# Reading a minibinder's interface with CcmA

The target is CcmA, a Bacteroidota protein annotated as an integral membrane protein involved in cell shape determination. Its site is a stretch of strands and loops in the latter part of the sequence.

Target sequence: MFQNKKEKKELEALTNSSTIVAKGTVLEGNIETFGNIRIEGKVIGNIKSKSKVVLSESCVVEGNILAHTAEILGEVRGTIEIADVVVMKATALINGDLITNKMVMESGATFNGQCKMGATIKEIQIGEGERIKPIKQEKTA

Starting binder, 67 residues: SESPVSIDATGTLILEGRNPSAAELLAAMREYYRVQGITDPAEQDRRFRDKDTPFGRLLFNLYRQAQ

Backbone model:
Amino acid sequence: MFQNKKEKKELEALTNSSTIVAKGTVLEGNIETFGNIRIEGKVIGNIKSKSKVVLSESCVVEGNILAHTAEILGEVRGTIEIADVVVMKATALINGDLITNKMVMESGATFNGQCKMGATIKEIQIGEGERIKPIKQEKTA
Amino acid sequence: SESPVSIDATGTLILEGRNPSAAELLAAMREYYRVQGITDPAEQDRRFRDKDTPFGRLLFNLYRQAQ
Repeated sequence: MFQNKKEKKELEALTNSSTIVAKGTVLEGNIETFGNIRIEGKVIGNIKSKSKVVLSESCVVEGNILAHTAEILGEVRGTIEIADVVVMKATALINGDLITNKMVMESGATFNGQCKMGATIKEIQIGEGERIKPIKQEKTA
Repeated sequence: SESPVSIDATGTLILEGRNPSAAELLAAMREYYRVQGITDPAEQDRRFRDKDTPFGRLLFNLYRQAQ
């Protein structure tokens, strides 16, 4: 009884969590999360989220991005694959290819690359078999 | 059936669903400049070729990609 409610609440908290790479941070490596990501610093590596990625005006990402949705105000050098909608704000600078189902691009944004509509990603896999340890979804009812 | 590309009143480009044709991108280019107050097709063509804004550059690059 109580284990199932605790497990569901814990999963909801993880998917509603945010990871922030603060301005002034340089991260070399990959980021994978169930939750939202906000990048204000520099990331050299790949970013994968089941949720939303926000790239702030100060950010630089050198690598590939895979997410459900994205809002981009900063710089990306690499391929961006977004399952649903990507919003490129006026300060965005994209050097690389984009795959998505919807793009919203404000006047002022710069995109240098190829754009392909029709992302086929149905589910973003986190940690390849190493999701956050399965919340015990025991049948206690 | 409707164009996958549109320009709203603020000059924002919306692209959804499928890759647009070259004709659809050209129409979007004309709408982009029309919203900016540039309605003469010859002037629109000149600005498009000159890539006079980053957004004009985006439309031009998408147009080339569709060729």

The binder's second strand pairs with the target backbone at Met103 and Met105, while its third helix lies against target Met105, Ser107, Phe111 and Gln114. All structures and outcomes here are computed, not measured. Each mutant is built on the best design so far, the baseline, and compared with it.

## Valine in place of Pro54, histidine in place of Gln65

Would these mutations hurt the binder's grip? No, predicted binding holds steady. Valine rests against target Gly108 and Ala109, whereas proline only grazes Ala109 and Thr110. Histidine meets target Gln114 as glutamine does. A tie leaves the baseline unchanged.

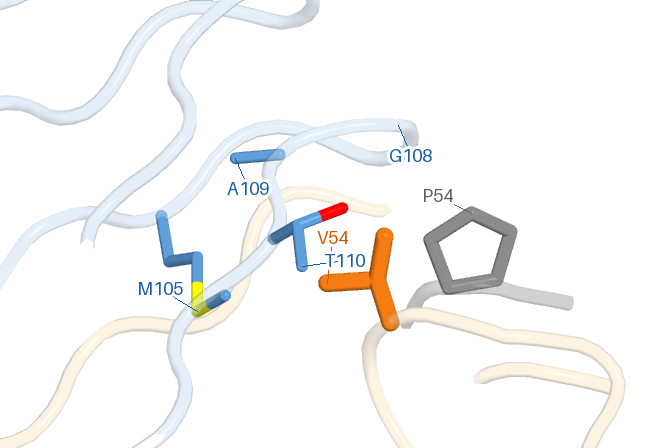
Valine (orange) in place of Pro54 (gray), with target Gly108, Ala109 and Thr110 (blue). Here and below, any dashes link polar atoms that lie close in one sampled model; the text counts only contacts that most of the models share.

## Arginine in place of Glu16

Is arginine here an improvement? No, it is predicted to be a large step backward. Both side chains lie against target Lys102, but only glutamate forms a salt bridge. Exchanging attraction for repulsion probably outweighs a new contact between binder Leu13 and target Met103.

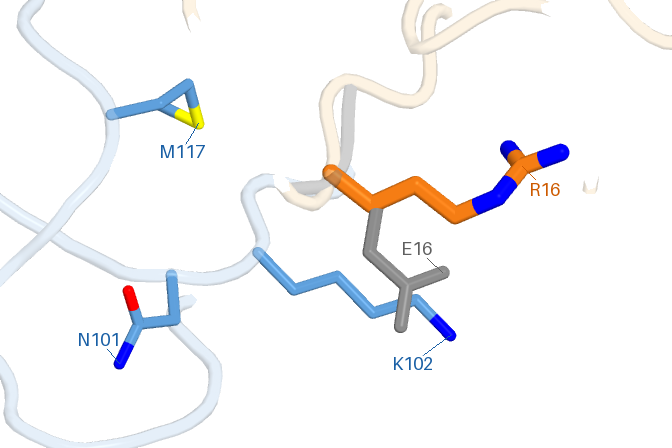
Arginine in place of Glu16, with target Asn101 and Lys102.

## Aspartate in place of Glu16, asparagine in place of Arg18

Does this pair improve recognition? No, modelled recognition worsens. The shorter aspartate still touches target Lys102 but loses the salt bridge, and asparagine gives up a faint contact with target Met117. Binder Leu58 gains target Met103, while binder Gln65 leaves target Gln114. The missing bridge is a plausible cause, though neither mutation is tested alone.

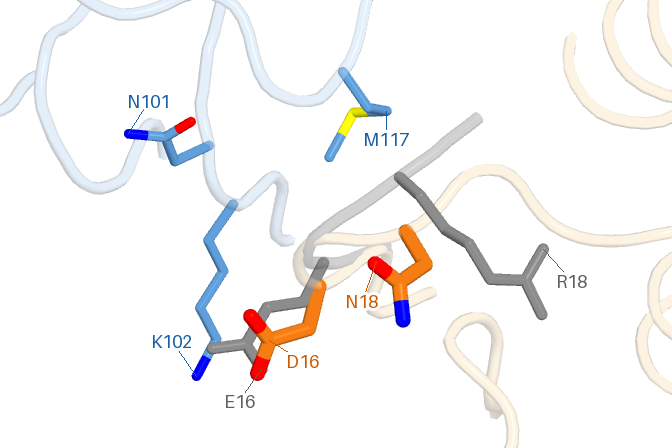
Aspartate in place of Glu16 and asparagine in place of Arg18, with target Lys102 and Met117.

## Aspartate in place of Leu15

How does this mutant stack up against the baseline? Far behind in predicted binding. Leucine nestles against target Met103 and Met117; with aspartate, the binder cannot be placed reliably. Burying a charge between greasy side chains is probably too costly.

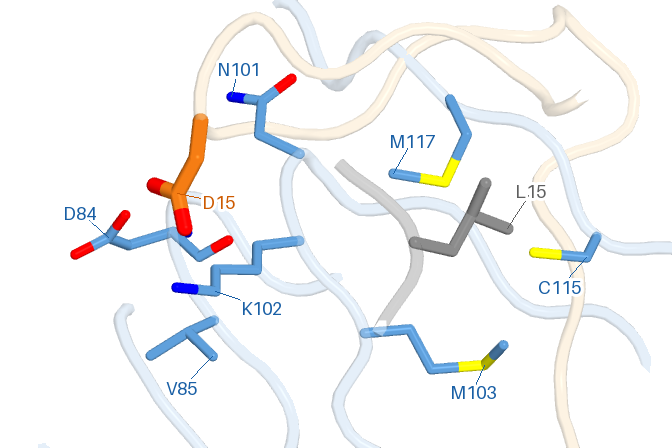
Aspartate in place of Leu15, laid onto the baseline's pose, with target Met103 and Met117.

## Tyrosine in place of Leu15

Would tyrosine loosen the grip? Yes, it is expected to weaken binding. It keeps leucine's backbone hydrogen bond and methionine contacts and adds target Cys115, but binder Ile14 loses target Val104. The bulky ring may displace the strand, so an extra contact need not mean a better fit.

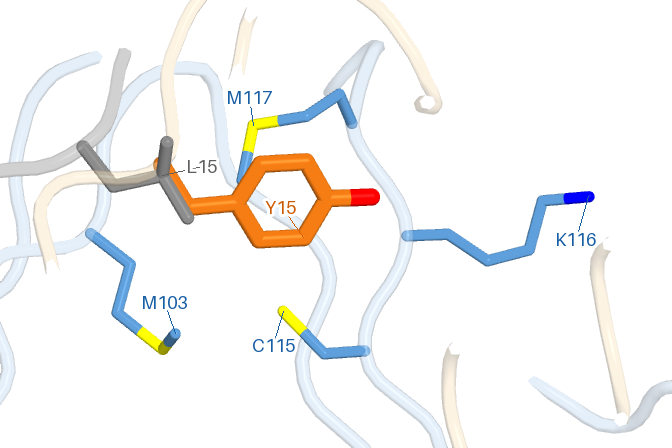
Tyrosine in place of Leu15, with target Met103, Cys115 and Met117.

## Valine in place of Gly17

Is valine in this loop an improvement? No, it is a large predicted setback. Glycine makes a backbone hydrogen bond with target Asn101, whereas the mutant finds no dependable binding arrangement. The loop may need glycine's small size or unusual backbone angles.

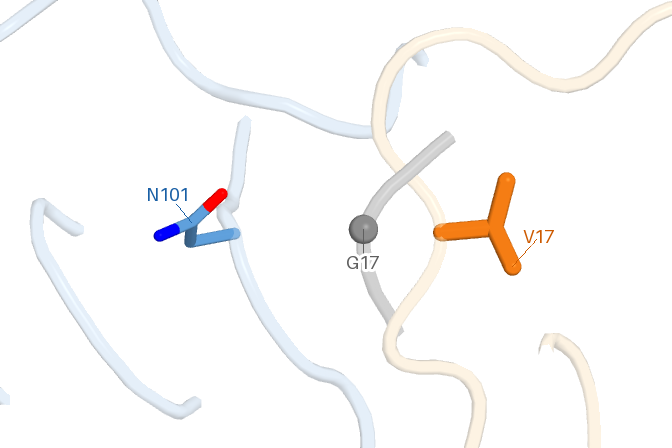
Valine in place of Gly17, with target Asn101.

## Leucine in place of Pro54

Does leucine confer better recognition? No, computed recognition is essentially unaffected. Proline's glancing touch on target Thr110 becomes a fuller contact, and binder Tyr32 gains a hydrogen bond to target Ser107. As with valine, added packing here seems to count for little.

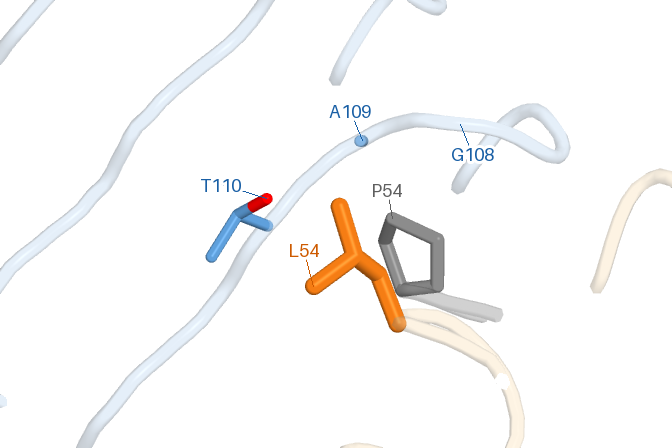
Leucine in place of Pro54, with target Gly108, Ala109 and Thr110.

## Valine in place of Arg18, methionine in place of Gln65

Where does this pair stand against the baseline? Behind it in predicted binding. Valine, like arginine, only brushes target Met117, while methionine loses most of glutamine's contact with target Gln114. Binder Leu13 picks up target Met103. Either mutation, or both, could be responsible.

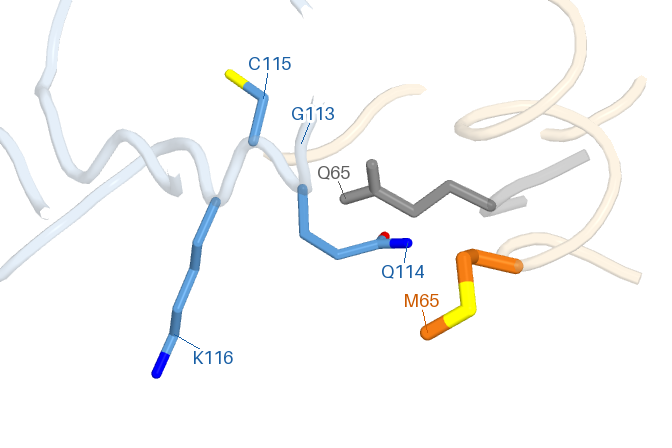
Methionine in place of Gln65, with target Gly113, Gln114 and Cys115.

## Isoleucine in place of Leu15

Would isoleucine hurt the grip? No, binding is expected to hold steady. It preserves the backbone bond to target Met103 and the packing against Met103 and Met117. A hydrophobic side chain of equal size apparently serves about equally well.

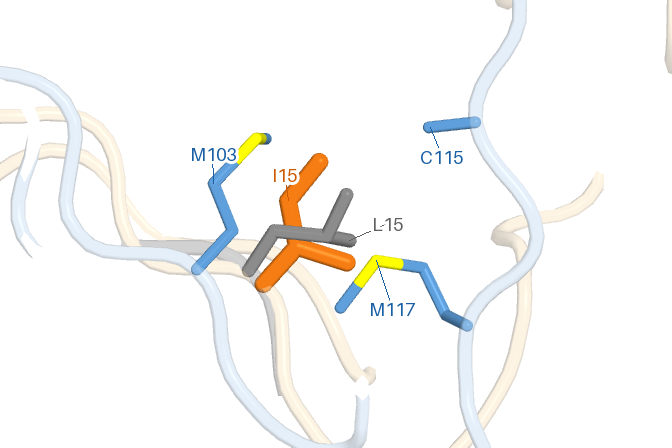
Isoleucine in place of Leu15, with target Met103 and Met117.

## Glutamine in place of Tyr32

Is this mutation in the first helix an improvement? No, it is predicted to be on par. Neither side chain keeps a lasting contact with the target, which probably explains the tie.

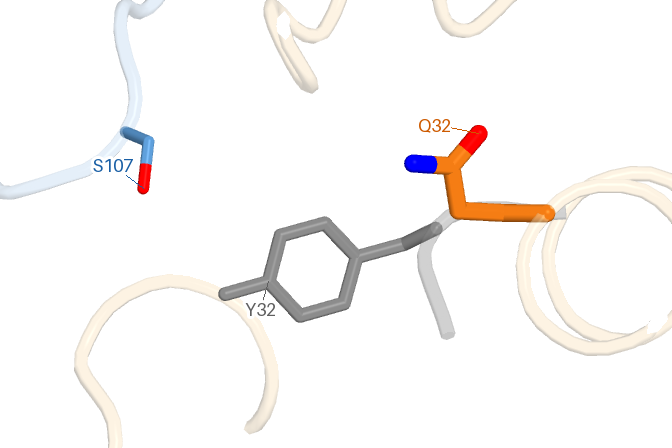
Glutamine in place of Tyr32, with target Ser107.

## Tryptophan in place of Arg18

Does tryptophan improve recognition? No, predicted recognition worsens sharply, and no trustworthy placement emerges. Arginine only skims target Met117, so that contact hardly explains the loss. The large ring might crowd the loop.

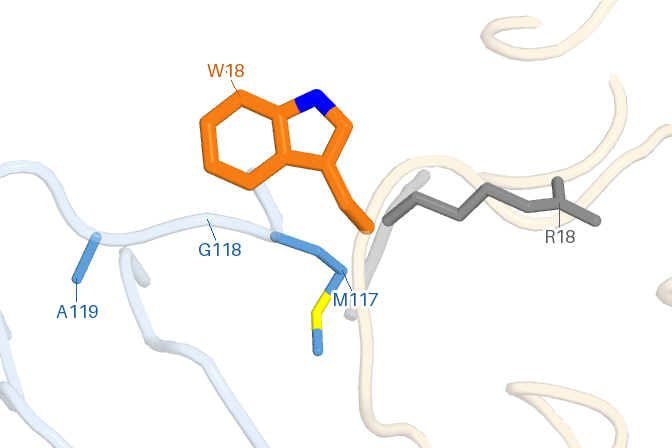
Tryptophan in place of Arg18, with target Met117, Gly118 and Ala119.

## Methionine in place of Leu15

How does methionine compare with the baseline, still the starting design? It comes out ahead in predicted binding and is carried forward. The contacts do not say why, since the backbone bond to target Met103 and the packing against Met103 and Met117 persist. A flexible, unbranched hydrophobic chain may settle here more comfortably than leucine, isoleucine or tyrosine.

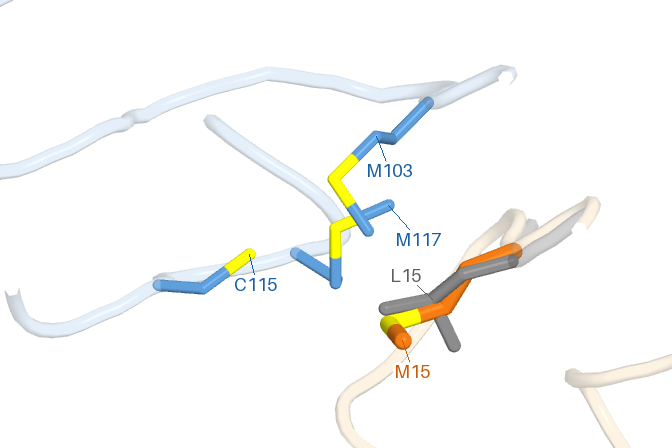
Methionine in place of Leu15, with target Met103, Cys115 and Met117.

## Asparagine in place of Leu58

Would asparagine hurt the grip? No, it improves predicted binding and joins the baseline. Leucine leans on target Met105 and Phe111; asparagine retains the Met105 contact and hydrogen-bonds to the backbone of Ala109 and Phe111. Its amide probably satisfies polar groups that leucine cannot. Nearby, binder Phe55 trades packing against target Met105 for a backbone bond with target Ser107.

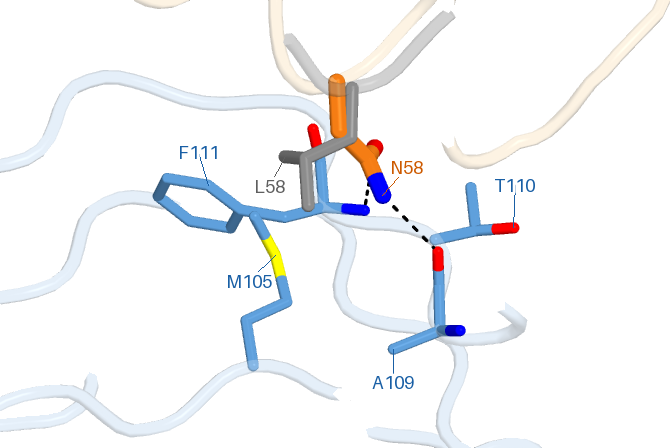
Asparagine in place of Leu58, with target Met105, Ala109 and Phe111.

## Proline in place of Arg57

Is proline an improvement over this baseline? No, the prediction puts it on par, and it is not kept. Arginine's hydrogen bond to target Thr110 disappears, binder Phe55 lets go of target Ser107, and binder Pro54 leaves target Gly108. In possible compensation, Pro54's backbone bonds to target Ser107 and binder Leu13 packs against target Met105.

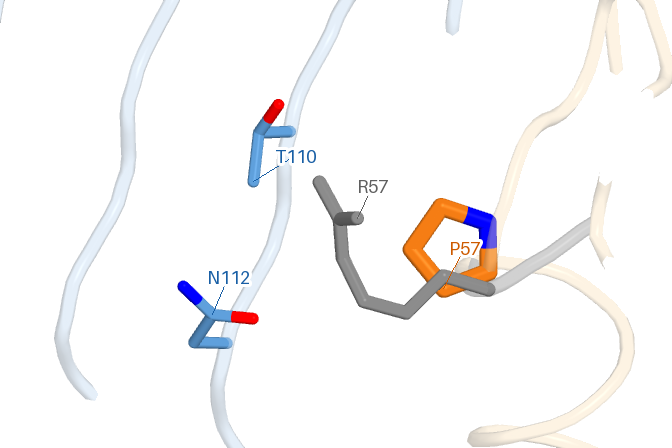
Proline in place of Arg57, with target Thr110 and Asn112.

## Methionine in place of Phe55, glutamate in place of Arg57

Do these mutations confer better recognition? Yes, modelled recognition improves, and both enter the baseline. Methionine rests on target Met105, replacing phenylalanine's packing and backbone bond with target Ser107. Glutamate drops the bond to target Thr110 without finding another partner, and binder Ile14 loses target Val104. The hydrophobic meeting of two methionines may help, but neither mutation can be credited alone.

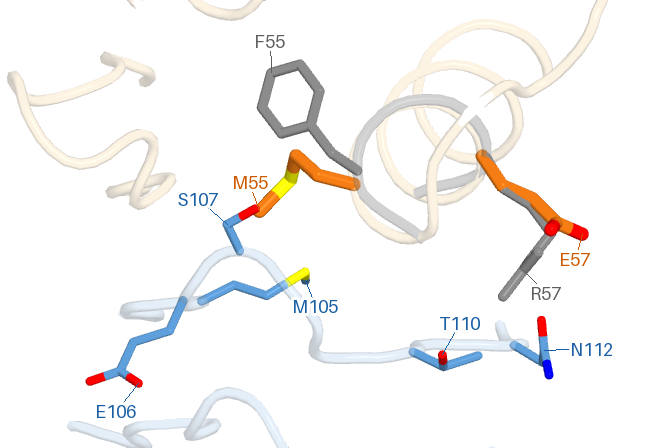
Methionine in place of Phe55 and glutamate in place of Arg57, with target Met105, Ser107 and Thr110.

## Proline in place of Arg18

How does this mutant stack up? Roughly level in predicted binding, so arginine stays. Both residues merely graze target Met117, and binder Leu13 gains contact with target Met105. Arginine's charge appears dispensable in this baseline.

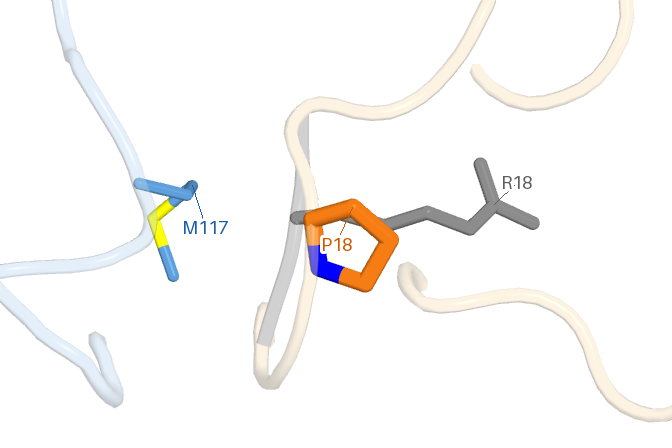
Proline in place of Arg18, with target Met117.

## Asparagine in place of Gly56

Would asparagine here hurt the grip? Yes, predicted binding weakens, and glycine stays. Where glycine has no regular partner, asparagine bonds to the backbone of target Met105 and touches Ser107. However, binder Met55 loses its packing against target Met105, a contact that may be worth more than both additions.

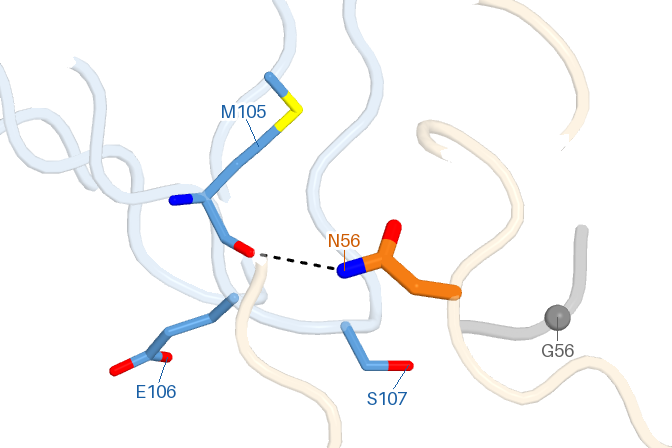
Asparagine in place of Gly56, with the baseline laid onto the mutant's pose beside target Met105, Glu106 and Ser107.

## What this target wants from a binder

The best design overall: SESPVSIDATGTLIMEGRNPSAAELLAAMREYYRVQGITDPAEQDRRFRDKDTPMGENLFNLYRQAQ

It carries methionine in place of Leu15, methionine in place of Phe55, glutamate in place of Arg57 and asparagine in place of Leu58. Its interface is confidently modelled, and its predicted binding is far better than the starting design's.

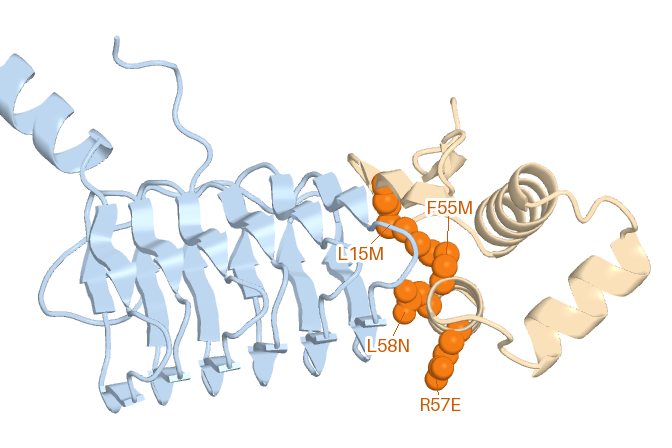
The whole final complex, with the target pale blue, the binder pale orange and side chains that differ from the start as orange spheres.

The predictions favor a binder strand and loop that pair with the target backbone at Asn101, Met103 and Met105. Binder position 15 does best with a nonaromatic hydrophobic side chain, especially methionine, against target Met103 and Met117. Position 16 favors glutamate reaching target Lys102, and position 17 favors glycine. Binder Asn19, never varied, bonds to the target backbone at Cys115 and Met117.

On the binder's helix, the predictions favor Asn58 bonding to the target backbone, and Met55, tested only alongside Glu57, resting on target Met105. Binder Gln65 lies against target Gln114 and, in the best design, bonds to the backbone on either side. Binder positions 32, 54 and 57 appear more forgiving.

The predictions argue against aspartate or tyrosine at binder position 15, a positive charge at 16, valine at 17, tryptophan at 18 and asparagine at 56. They also suggest judging every new contact by the packing it displaces.